# Editing a nanobody against a bacterial NifU-related protein

The target is a bacterial NifU-related protein, or possibly one domain of it. Its site is a mostly helical surface, bordered by loops, that mixes hydrophobic and charged side chains.

Target sequence: MSLSDSLYKEVILDHYQNPRFRGKLESADLYEHGINPLCGDELELTINLDGNRITEIRVTGKGCSISQASGSMMAESIYGKTIAEAKDIILRFKNMILEDQDPKFDEGLEDLESMESVKKIPARIKCAVLPWNTLERAFLQLPR

Starting nanobody: EVQLVESGGGLVQAGGSLRLSCVASGIQMVGKQVAWYRQPPGNERDWVATINRTTIHQADSVKGRFTVSRDNAKNTLYLQMNSLEPEDTATYYCWDAWHWIWGQGTLVTVSS

Predicted starting complex, target first:
Amino acid sequence: MSLSDSLYKEVILDHYQNPRFRGKLESADLYEHGINPLCGDELELTINLDGNRITEIRVTGKGCSISQASGSMMAESIYGKTIAEAKDIILRFKNMILEDQDPKFDEGLEDLESMESVKKIPARIKCAVLPWNTLERAFLQLPR
Amino acid sequence: EVQLVESGGGLVQAGGSLRLSCVASGIQMVGKQVAWYRQPPGNERDWVATINRTTIHQADSVKGRFTVSRDNAKNTLYLQMNSLEPEDTATYYCWDAWHWIWGQGTLVTVSS
């Protein structure tokens, strides 16, 4: 096991054991429910906006450690961002995981790069993607 | 409408072969990560194989027996299953990872 592999495991484990933004907003501008029909992993996503800026986000759910860690990382990455910025982060994450592209994440987003290690476990790709698919679906509810 | 439709399942004797198809409509599968999963009766779904632009990955349990391929002209993903065993009995699903779309599945039954 290389040193960089060990560091990526540590970041993922931290997000699983210490999830950021865990919970559910009592009142939310966006609500979405993500389900993986093959394994029963699921999450609920609640978001409040001020204009086009994400001012509150909460994620709750159940499933494998990778889906929970991914949900924590997603919430942390988009908190305080505009919808456009969040959509760009979604695209970069999916390109990293699904299209073998080198990630270019800015300062403060480096934790997302740890999920690149999930590519070594093809059976878990769906776990990593579930929260991001759910977020993308939530944004489809916005007016044009 | 975006859909994935699996076909080609059926009853086959142990040691036999079967070819599954997954036809996409409303999207292009070329160059995208697409996967086969299966659900044995009464069990959780297992990953079988993945194909993307650059690589093919297969679960250890099917290595050397199953082959994934793609026909870009027909927008179709294939799973060639050889040397089938009773443990391969399952409903087989295809999955488009980018669009998060699952098919309805096709049943494969391998008799001993």
């Amino acid at each position: 096991m290389s040193l960089s592999d060990s560091l990526y495991k540590e970041v993922i484990l931290d997000h699983y054991q210490n999830p950021r933004f865990r919970g559910k907003l009592e009142s939310a501008d966006l609500y979405e429910h993500g389900i993986n029909p093959l394994c029963g992993d699921e999450l609920e996503l609640t978001i409040n906006l001020d204009g086009n800026r994400i001012t509150e986000i909460r994620v709750t759910g159940k499933g494998c450690s990778i889906s929970q860690a991914s949900g924590s990382m997603m919430a942390e990455s988009i908190y305080g961002k505009t919808i456009a910025e969040a959509k760009d982060i979604i695209l970069r994450f999916k390109n990293m995981i699904l299209e073998d592209q080198d990630p270019k994440f800015d300062e403060g987003l480096e934790d997302l790069e740890s999920m690149e290690s999930v590519k070594k476990i093809p059976a878990r790709i769906k776990c990593a993607v579930l929260p991001w698919n759910t977020l993308e679906r939530a944004f489809l509810q916005l007016p044009r | 409408e975006v859909q994935l439709v699996e076909s080609g399942g059926g009853l086959v004797q142990a040691g036999g072969s079967l070819r599954l198809s997954c036809v996409a409509s409303g999207i292009q599968m070329v160059g995208k990560q697409v996967a086969w999963y299966r659900q044995p009766p009464g069990n959780e779904r297992d990953w079988v194989a993945t194909i993307n632009r650059t690589t093919i990955h297969q679960a250890d349990s099917v290595k050397g027996r199953f082959t994934v391929s793609r026909d870009n002209a027909k927008n179709t993903l294939y799973l060639q299953m050889n040397s089938l065993e009773p443990e391969d009995t399952a409903t087989y699903y295809c999955w488009d990872a980018w669009h998060w779309i699952w098919g309805q599945g096709t049943l494969v039954t391998v008799s001993s």

Numbering runs sequentially along each chain and follows no antibody scheme. All structures and binding changes here are computed predictions, not measurements.

At the start, the binder's CDR3 loop rests Trp95, Ala97, Trp98 and Trp100 on the target's helices. CDR1 and CDR2 meet target Glu99 and Asp100, while the framework covers target Pro37, Leu38, Pro122 and Ala123. Each mutant is made from, and compared with, the best design so far, called the working design.

## Q33I/W98Y

If the working design acquires Q33I/W98Y, which way does predicted binding move? Sharply downward.

Before the edits, binder Trp98 lies against target Leu91, Lys94, Asn95, Leu98 and Glu99, while binder Gln33 only grazes the site. The mutant cannot be placed reliably. Tyrosine's smaller ring may cover that broad patch poorly, but either edit could be responsible.

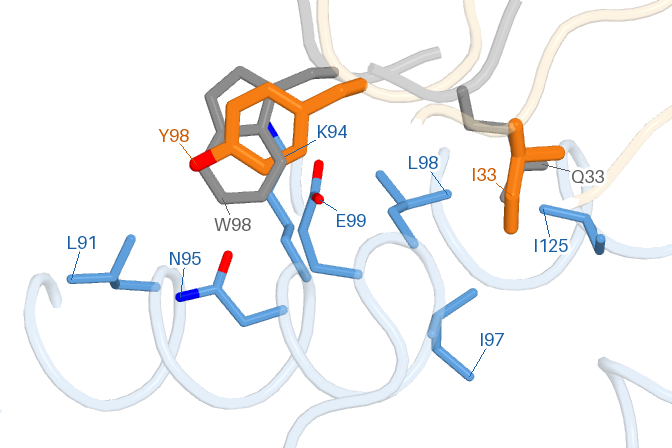
W98Y and Q33I near target Leu91, Lys94, Leu98 and Ile125, with old side chains gray, new ones orange and target residues blue. These views use one predicted model apiece and draw its polar contacts as dashes; a bond that most other predictions lack is treated as absent in the text.

## W100Y

Is the W100Y mutant predicted to bind more strongly than the working design? Yes, and it is carried forward.

Binder Tyr100 keeps tryptophan's contacts with target Lys126, Val129, Leu130 and Asn133, gives up Asn36, and adds a hydrogen bond to the Lys126 backbone. A ring tipped with a hydroxyl seems to suit this partly polar spot, although contacts also shift elsewhere.

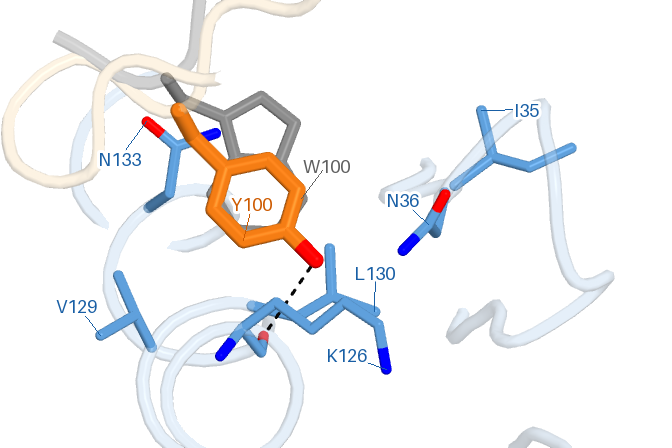
W100Y beside target Asn36, Lys126, Val129, Leu130 and Asn133.

## T50V/N52L/A97I

Does T50V/N52L/A97I retain less predicted affinity than the working design? Yes, far less.

Binder Thr50 and Asn52 make only glancing contact beforehand, and Ala97 sits against target Leu98. With all three changed, no dependable binding arrangement emerges. Crowding or lost polarity could contribute, but the edits cannot be separated here.

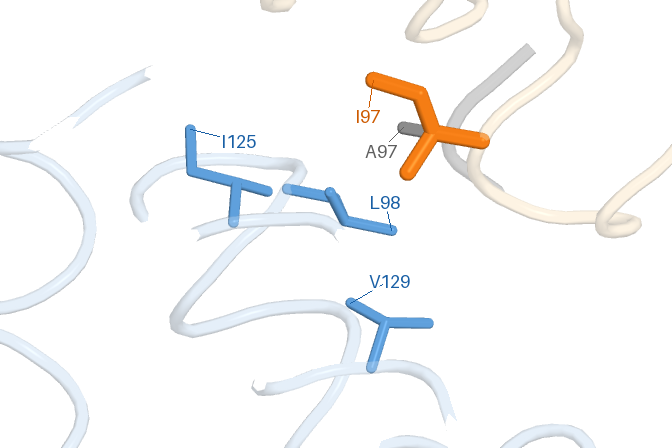
A97I with target Leu98, Ile125 and Val129.

## N52L/A97I

Does N52L/A97I gain or lose affinity? It is predicted to lose affinity.

Binder Leu52 now touches target Leu98, Glu99 and Asp100, and binder Ile97 reaches target Val129 as well as Leu98. However, the framework loses hydrogen bonds to target Asn36 and Leu38, and binder Trp95 leaves target Ile125. The added bulk may buy local contact by shifting the rest of the nanobody.

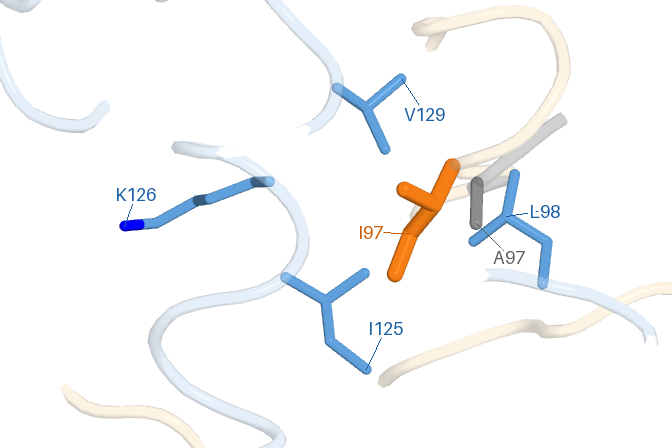
A97I among target Leu98, Ile125, Lys126 and Val129.

## T50V/A97I

Where would T50V/A97I send binding? Downward, by prediction.

Binder Val50 skims target Pro122 just as threonine does, while binder Ile97 adds target Ile125 to its Leu98 contact. The same framework hydrogen bonds disappear, and binder Trp95 again loses Ile125. Suspicion falls on the shared edit, A97I, though neither pair isolates it.

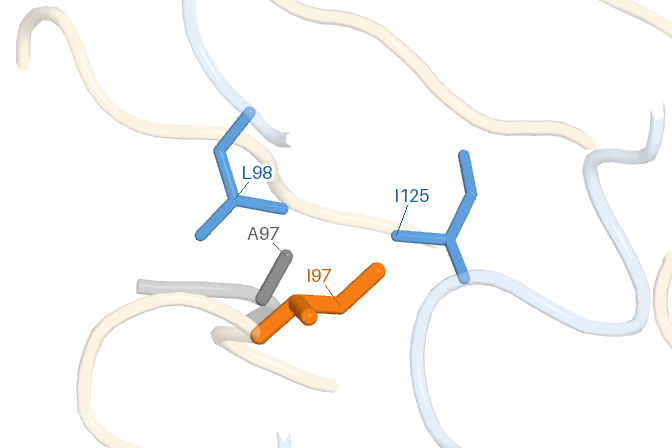
A97I next to target Leu98 and Ile125.

## A97S/Y100D

Is A97S/Y100D expected to be a stronger binder than the working design? No, a much weaker one.

The edits put a hydroxyl where binder Ala97 meets target Leu98 and remove the ring lying on target Val129 and Leu130. No convincing complex results. Lost hydrophobic contact is a plausible cause, but each edit's share is unknown.

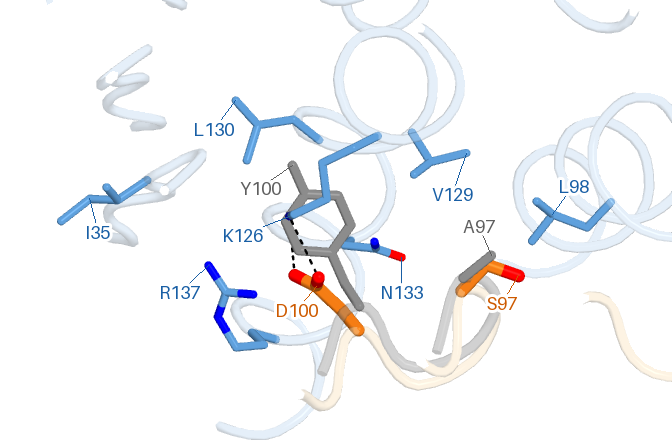
Y100D and A97S with target Leu98, Val129, Asn133 and Arg137.

## W98D

Does W98D hold less computed affinity than the working design? Yes, much less.

This edit alone leaves the nanobody without a reliable placement. Binder Trp98 spans target Leu91, Lys94, Asn95 and Leu98. Aspartate is probably too small and polar to cover those leucines, and it brings negative charge near target Glu99.

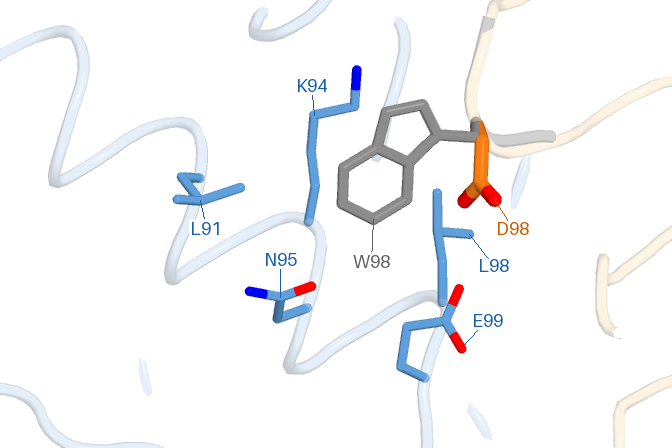
W98D laid onto the earlier design's pose, beside target Leu91, Lys94, Leu98 and Glu99.

## W95D

Does W95D gain or lose predicted affinity? Neither; it stays about level, and the edit is not kept.

Binder Trp95 lies against target Ile125 and Lys126. Aspartate gives up Ile125 but forms a salt bridge with Lys126, while framework hydrogen bonds to target Asn36 and Leu38 disappear. The new charge pair may roughly repay those losses.

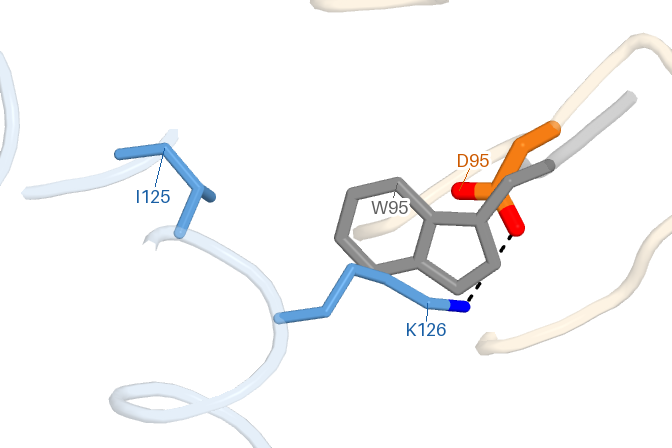
W95D beside target Ile125 and Lys126.

## G31K/T54V/Y100V

If the working design takes on G31K/T54V/Y100V, how does modelled binding move? It falls steeply.

Binder Gly31 and Thr54 have little or no contact to lose, whereas Tyr100 fits against the target helix and bonds to the backbone of its Lys126. Valine lacks both the reach and the hydroxyl. That may be why the mutant has no clear placement, though the other edits could contribute.

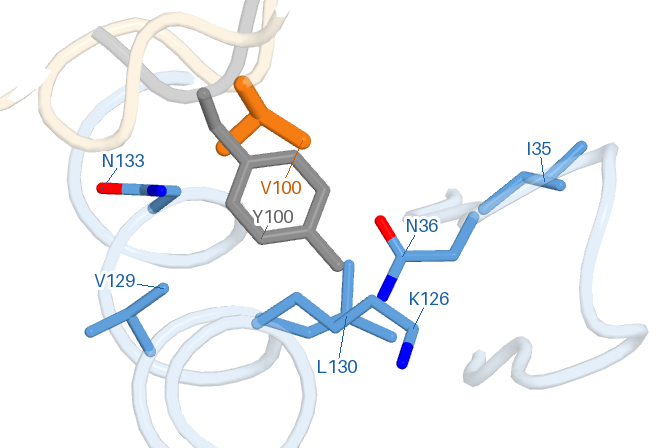
Y100V near target Lys126, Val129, Leu130 and Asn133.

## Q33A/T50R/Y100D

Is Q33A/T50R/Y100D a stronger predicted binder? Yes, and all three edits enter the working design.

Binder Ala33 settles against target Leu98 and hydrogen-bonds through its backbone to Glu99, where glutamine only brushes the surface. Binder Arg50 reaches target Ile125, which threonine does not. Binder Asp100 surrenders most of tyrosine's contacts but keeps target Asn133 and forms a salt bridge with Arg137. Any of these could help, and this mutant alone cannot assign credit.

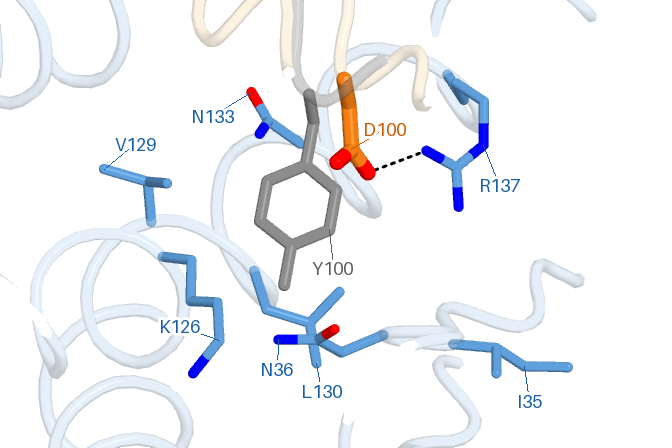
Y100D with target Lys126, Val129, Asn133 and Arg137.

## D100Y

Does D100Y retain less predicted affinity than the working design? No, about the same, and binder Asp100 stays.

Tyrosine trades the salt bridge to target Arg137 for its former contacts with Lys126, Val129 and Leu130. Charge pairing and aromatic packing appear to be comparable solutions here. The preceding gain therefore probably owes more to Q33A, T50R or both.

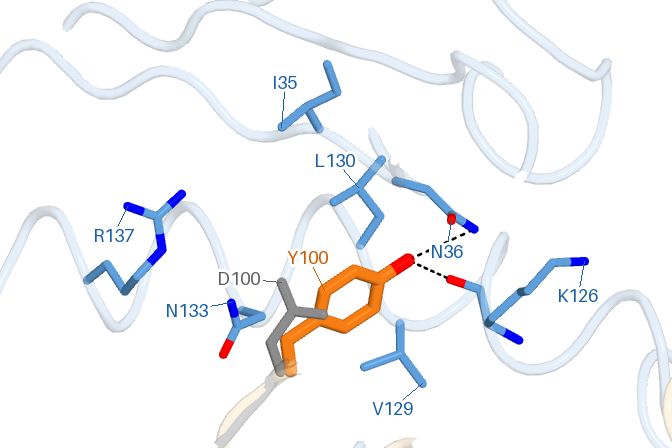
D100Y among target Lys126, Val129, Leu130, Asn133 and Arg137.

## N52D/R53W/T55I

Does N52D/R53W/T55I gain or lose affinity? It is predicted to lose a great deal.

In the working design, binder Asn52 hydrogen-bonds to target Asp100 and the Leu98 backbone, and binder Arg53 to target Asn95 and Glu99. Binder Thr55 is marginal. The mutant finds no credible fit, perhaps because adding an acid and removing a base is unfavorable opposite this acidic patch.

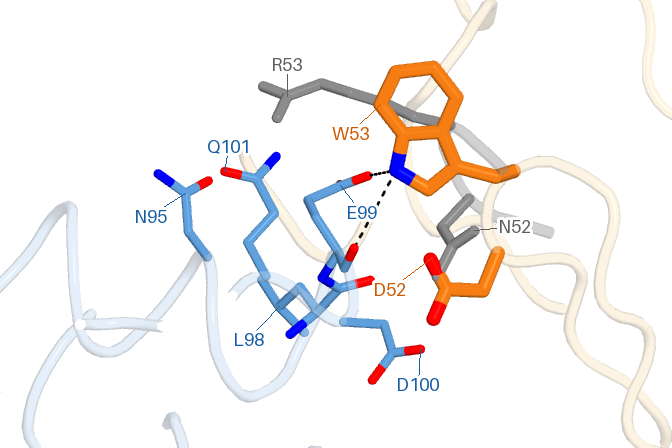
N52D and R53W facing target Asn95, Leu98, Glu99 and Asp100.

## A33Q

Which direction would binding take with A33Q? The prediction is downward.

Binder Gln33 keeps alanine's contacts and adds a hydrogen bond to the backbone of target Leu98. Yet binder Tyr37 loses target Lys126, and binder Arg45 loses contact with target Cys39 and a hydrogen bond to Leu38. In this setting, the longer side chain may alter how the framework sits.

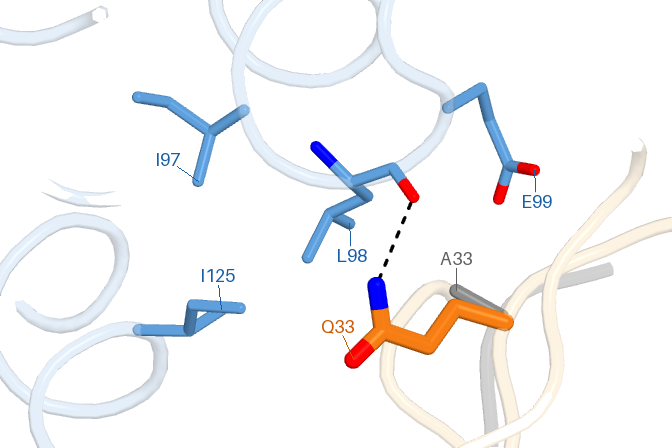
A33Q beside target Ile97, Leu98, Glu99 and Ile125.

## R50N/T55R/W98I

Is R50N/T55R/W98I modelled as a stronger binder than the working design? No, far weaker.

The edits replace binder Arg50, which touches target Ile125, the peripheral binder Thr55, and binder Trp98, which covers the helix face from target Leu91 to Glu99. No trustworthy complex emerges. Losing the broad ring is a likely cause, given W98D, but is not isolated here.

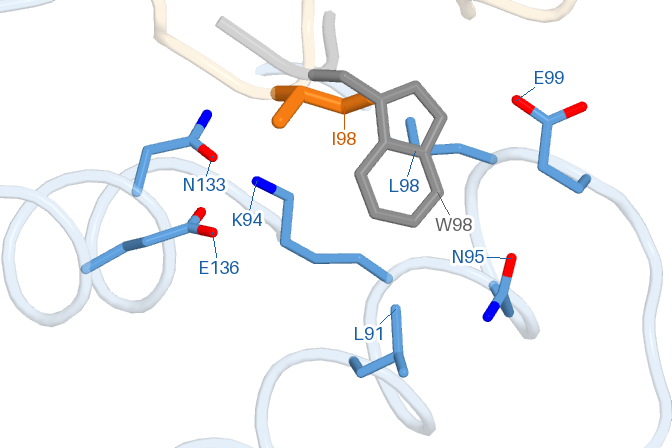
W98I overlaid on the earlier design's pose, with target Leu91, Lys94, Leu98 and Glu99.

## R53H/D100V

Does R53H/D100V keep less predicted affinity than the working design? Yes, far less.

Valine cannot replace binder Asp100's salt bridge with target Arg137, and histidine may fall short of binder Arg53's contacts with target Asn95 and Glu99. The mutant's placement is too uncertain to show which matters more.

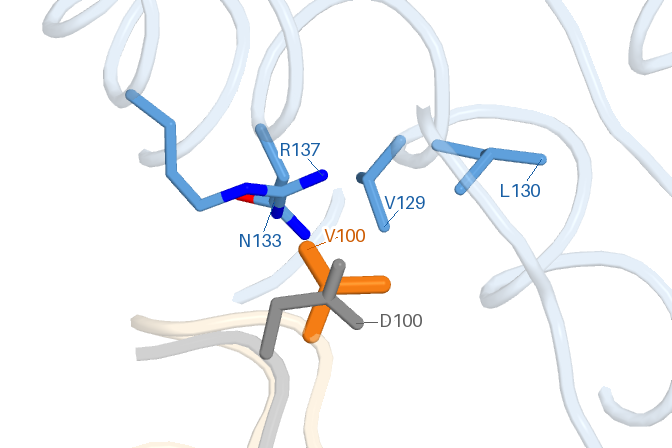
D100V laid onto the earlier design's pose, near target Val129, Leu130, Asn133 and Arg137.

## A97I

Does A97I on its own gain or lose predicted affinity? It loses heavily.

Binder Ala97 touches target Leu98 while its backbone hydrogen-bonds to target Asn133. With isoleucine, the nanobody has no well-defined position on the target. A branched side chain probably prevents the close approach that alanine allows.

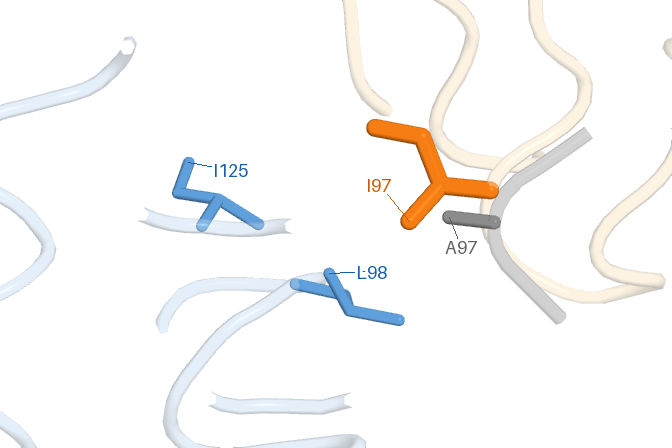
A97I alongside target Leu98 and Ile125.

## A33Q/W95D

If the working design acquires A33Q/W95D, which way does predicted binding go? Upward, and both edits are kept.

Binder Gln33 preserves alanine's contacts with target Leu98 and Glu99. Binder Asp95 gives up tryptophan's contact with target Val129 and gains a salt bridge to Lys126. Since A33Q alone is unfavorable and W95D is neutral in an earlier design, their effects appear to depend on the surrounding residues. The contacts do not fully explain the gain.

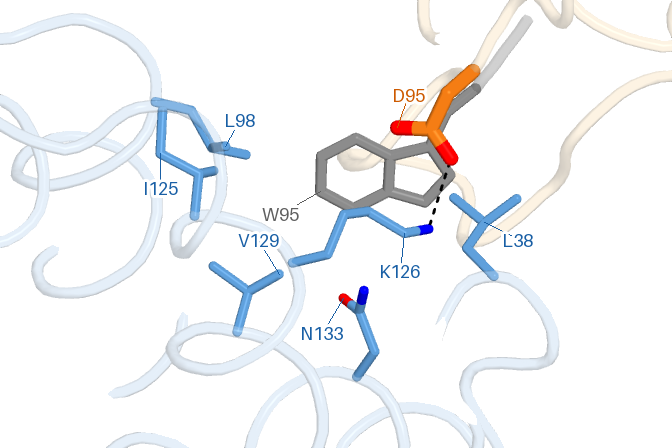
W95D with target Leu38, Ile125, Lys126 and Val129.

## N52L/A97I on the updated working design

Is N52L/A97I predicted to be stronger than this working design? No, far weaker.

Leucine cannot make binder Asn52's side-chain hydrogen bonds to target Leu98 and Asp100, and isoleucine may again crowd binder position 97. The mutant cannot be placed with confidence. The loss is larger than for the same pair earlier, possibly because both positions now have hydrogen bonds at stake.

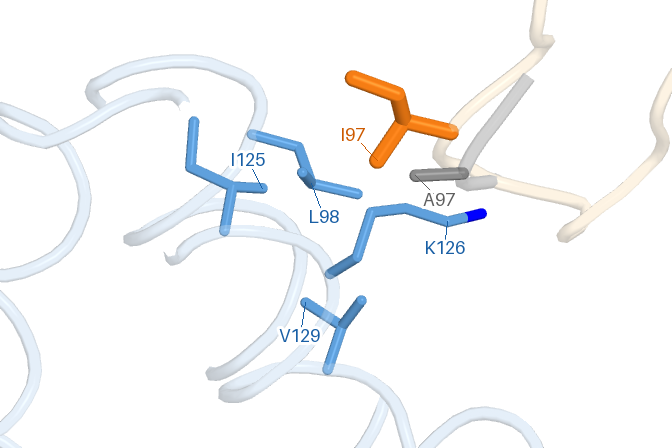
A97I near target Leu98, Ile125, Lys126 and Val129.

## What this target wants from a binder

The best design overall is the one produced by A33Q/W95D. With Gln33 restored, it differs from the start by T50R/W95D/W100D. Its predicted binding is far better than the start's, and its modelled interface is moderately confident.

Final nanobody: EVQLVESGGGLVQAGGSLRLSCVASGIQMVGKQVAWYRQPPGNERDWVARINRTTIHQADSVKGRFTVSRDNAKNTLYLQMNSLEPEDTATYYCDDAWHDIWGQGTLVTVSS

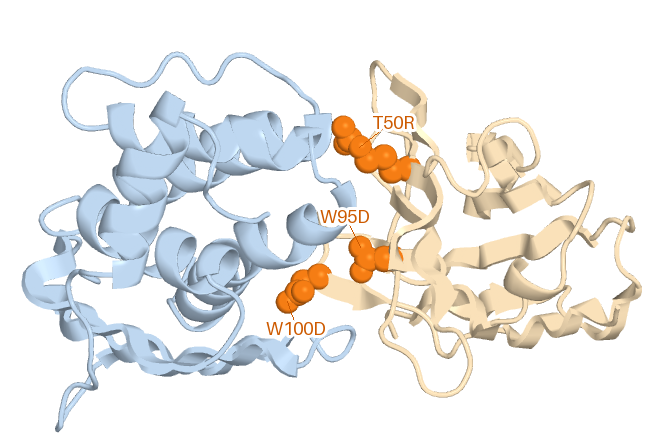
The whole final complex, with the target pale blue, the binder pale orange and side chains that differ from the start as orange spheres.

Around target Leu91 and Leu98, the predictions favor a broad tryptophan at binder position 98 beside a small alanine at 97. Single edits support both choices.

Around that core, they favor complementary polar groups. Binder Asp95 pairs with target Lys126, although it brings a gain only in combination. Binder Asp100 pairs with target Arg137, and tyrosine does about as well where the two are compared directly. Binder Arg50, Asn52 and Arg53 meet the target's acidic Glu99 and Asp100 region, with Arg50 forming a salt bridge to target Asp100. At binder position 33, alanine is preferred alongside Trp95 and Arg50, while glutamine works with Asp95. Framework Tyr37, Arg45, Trp47 and Trp102 complete the interface, but no edit tests them.

The predictions disfavor isoleucine at binder position 97 and every replacement tried for Trp98. On the weaker evidence of combined edits, they also disfavor valine at binder position 100 and replacing Asn52 or Arg53 opposite the acidic patch.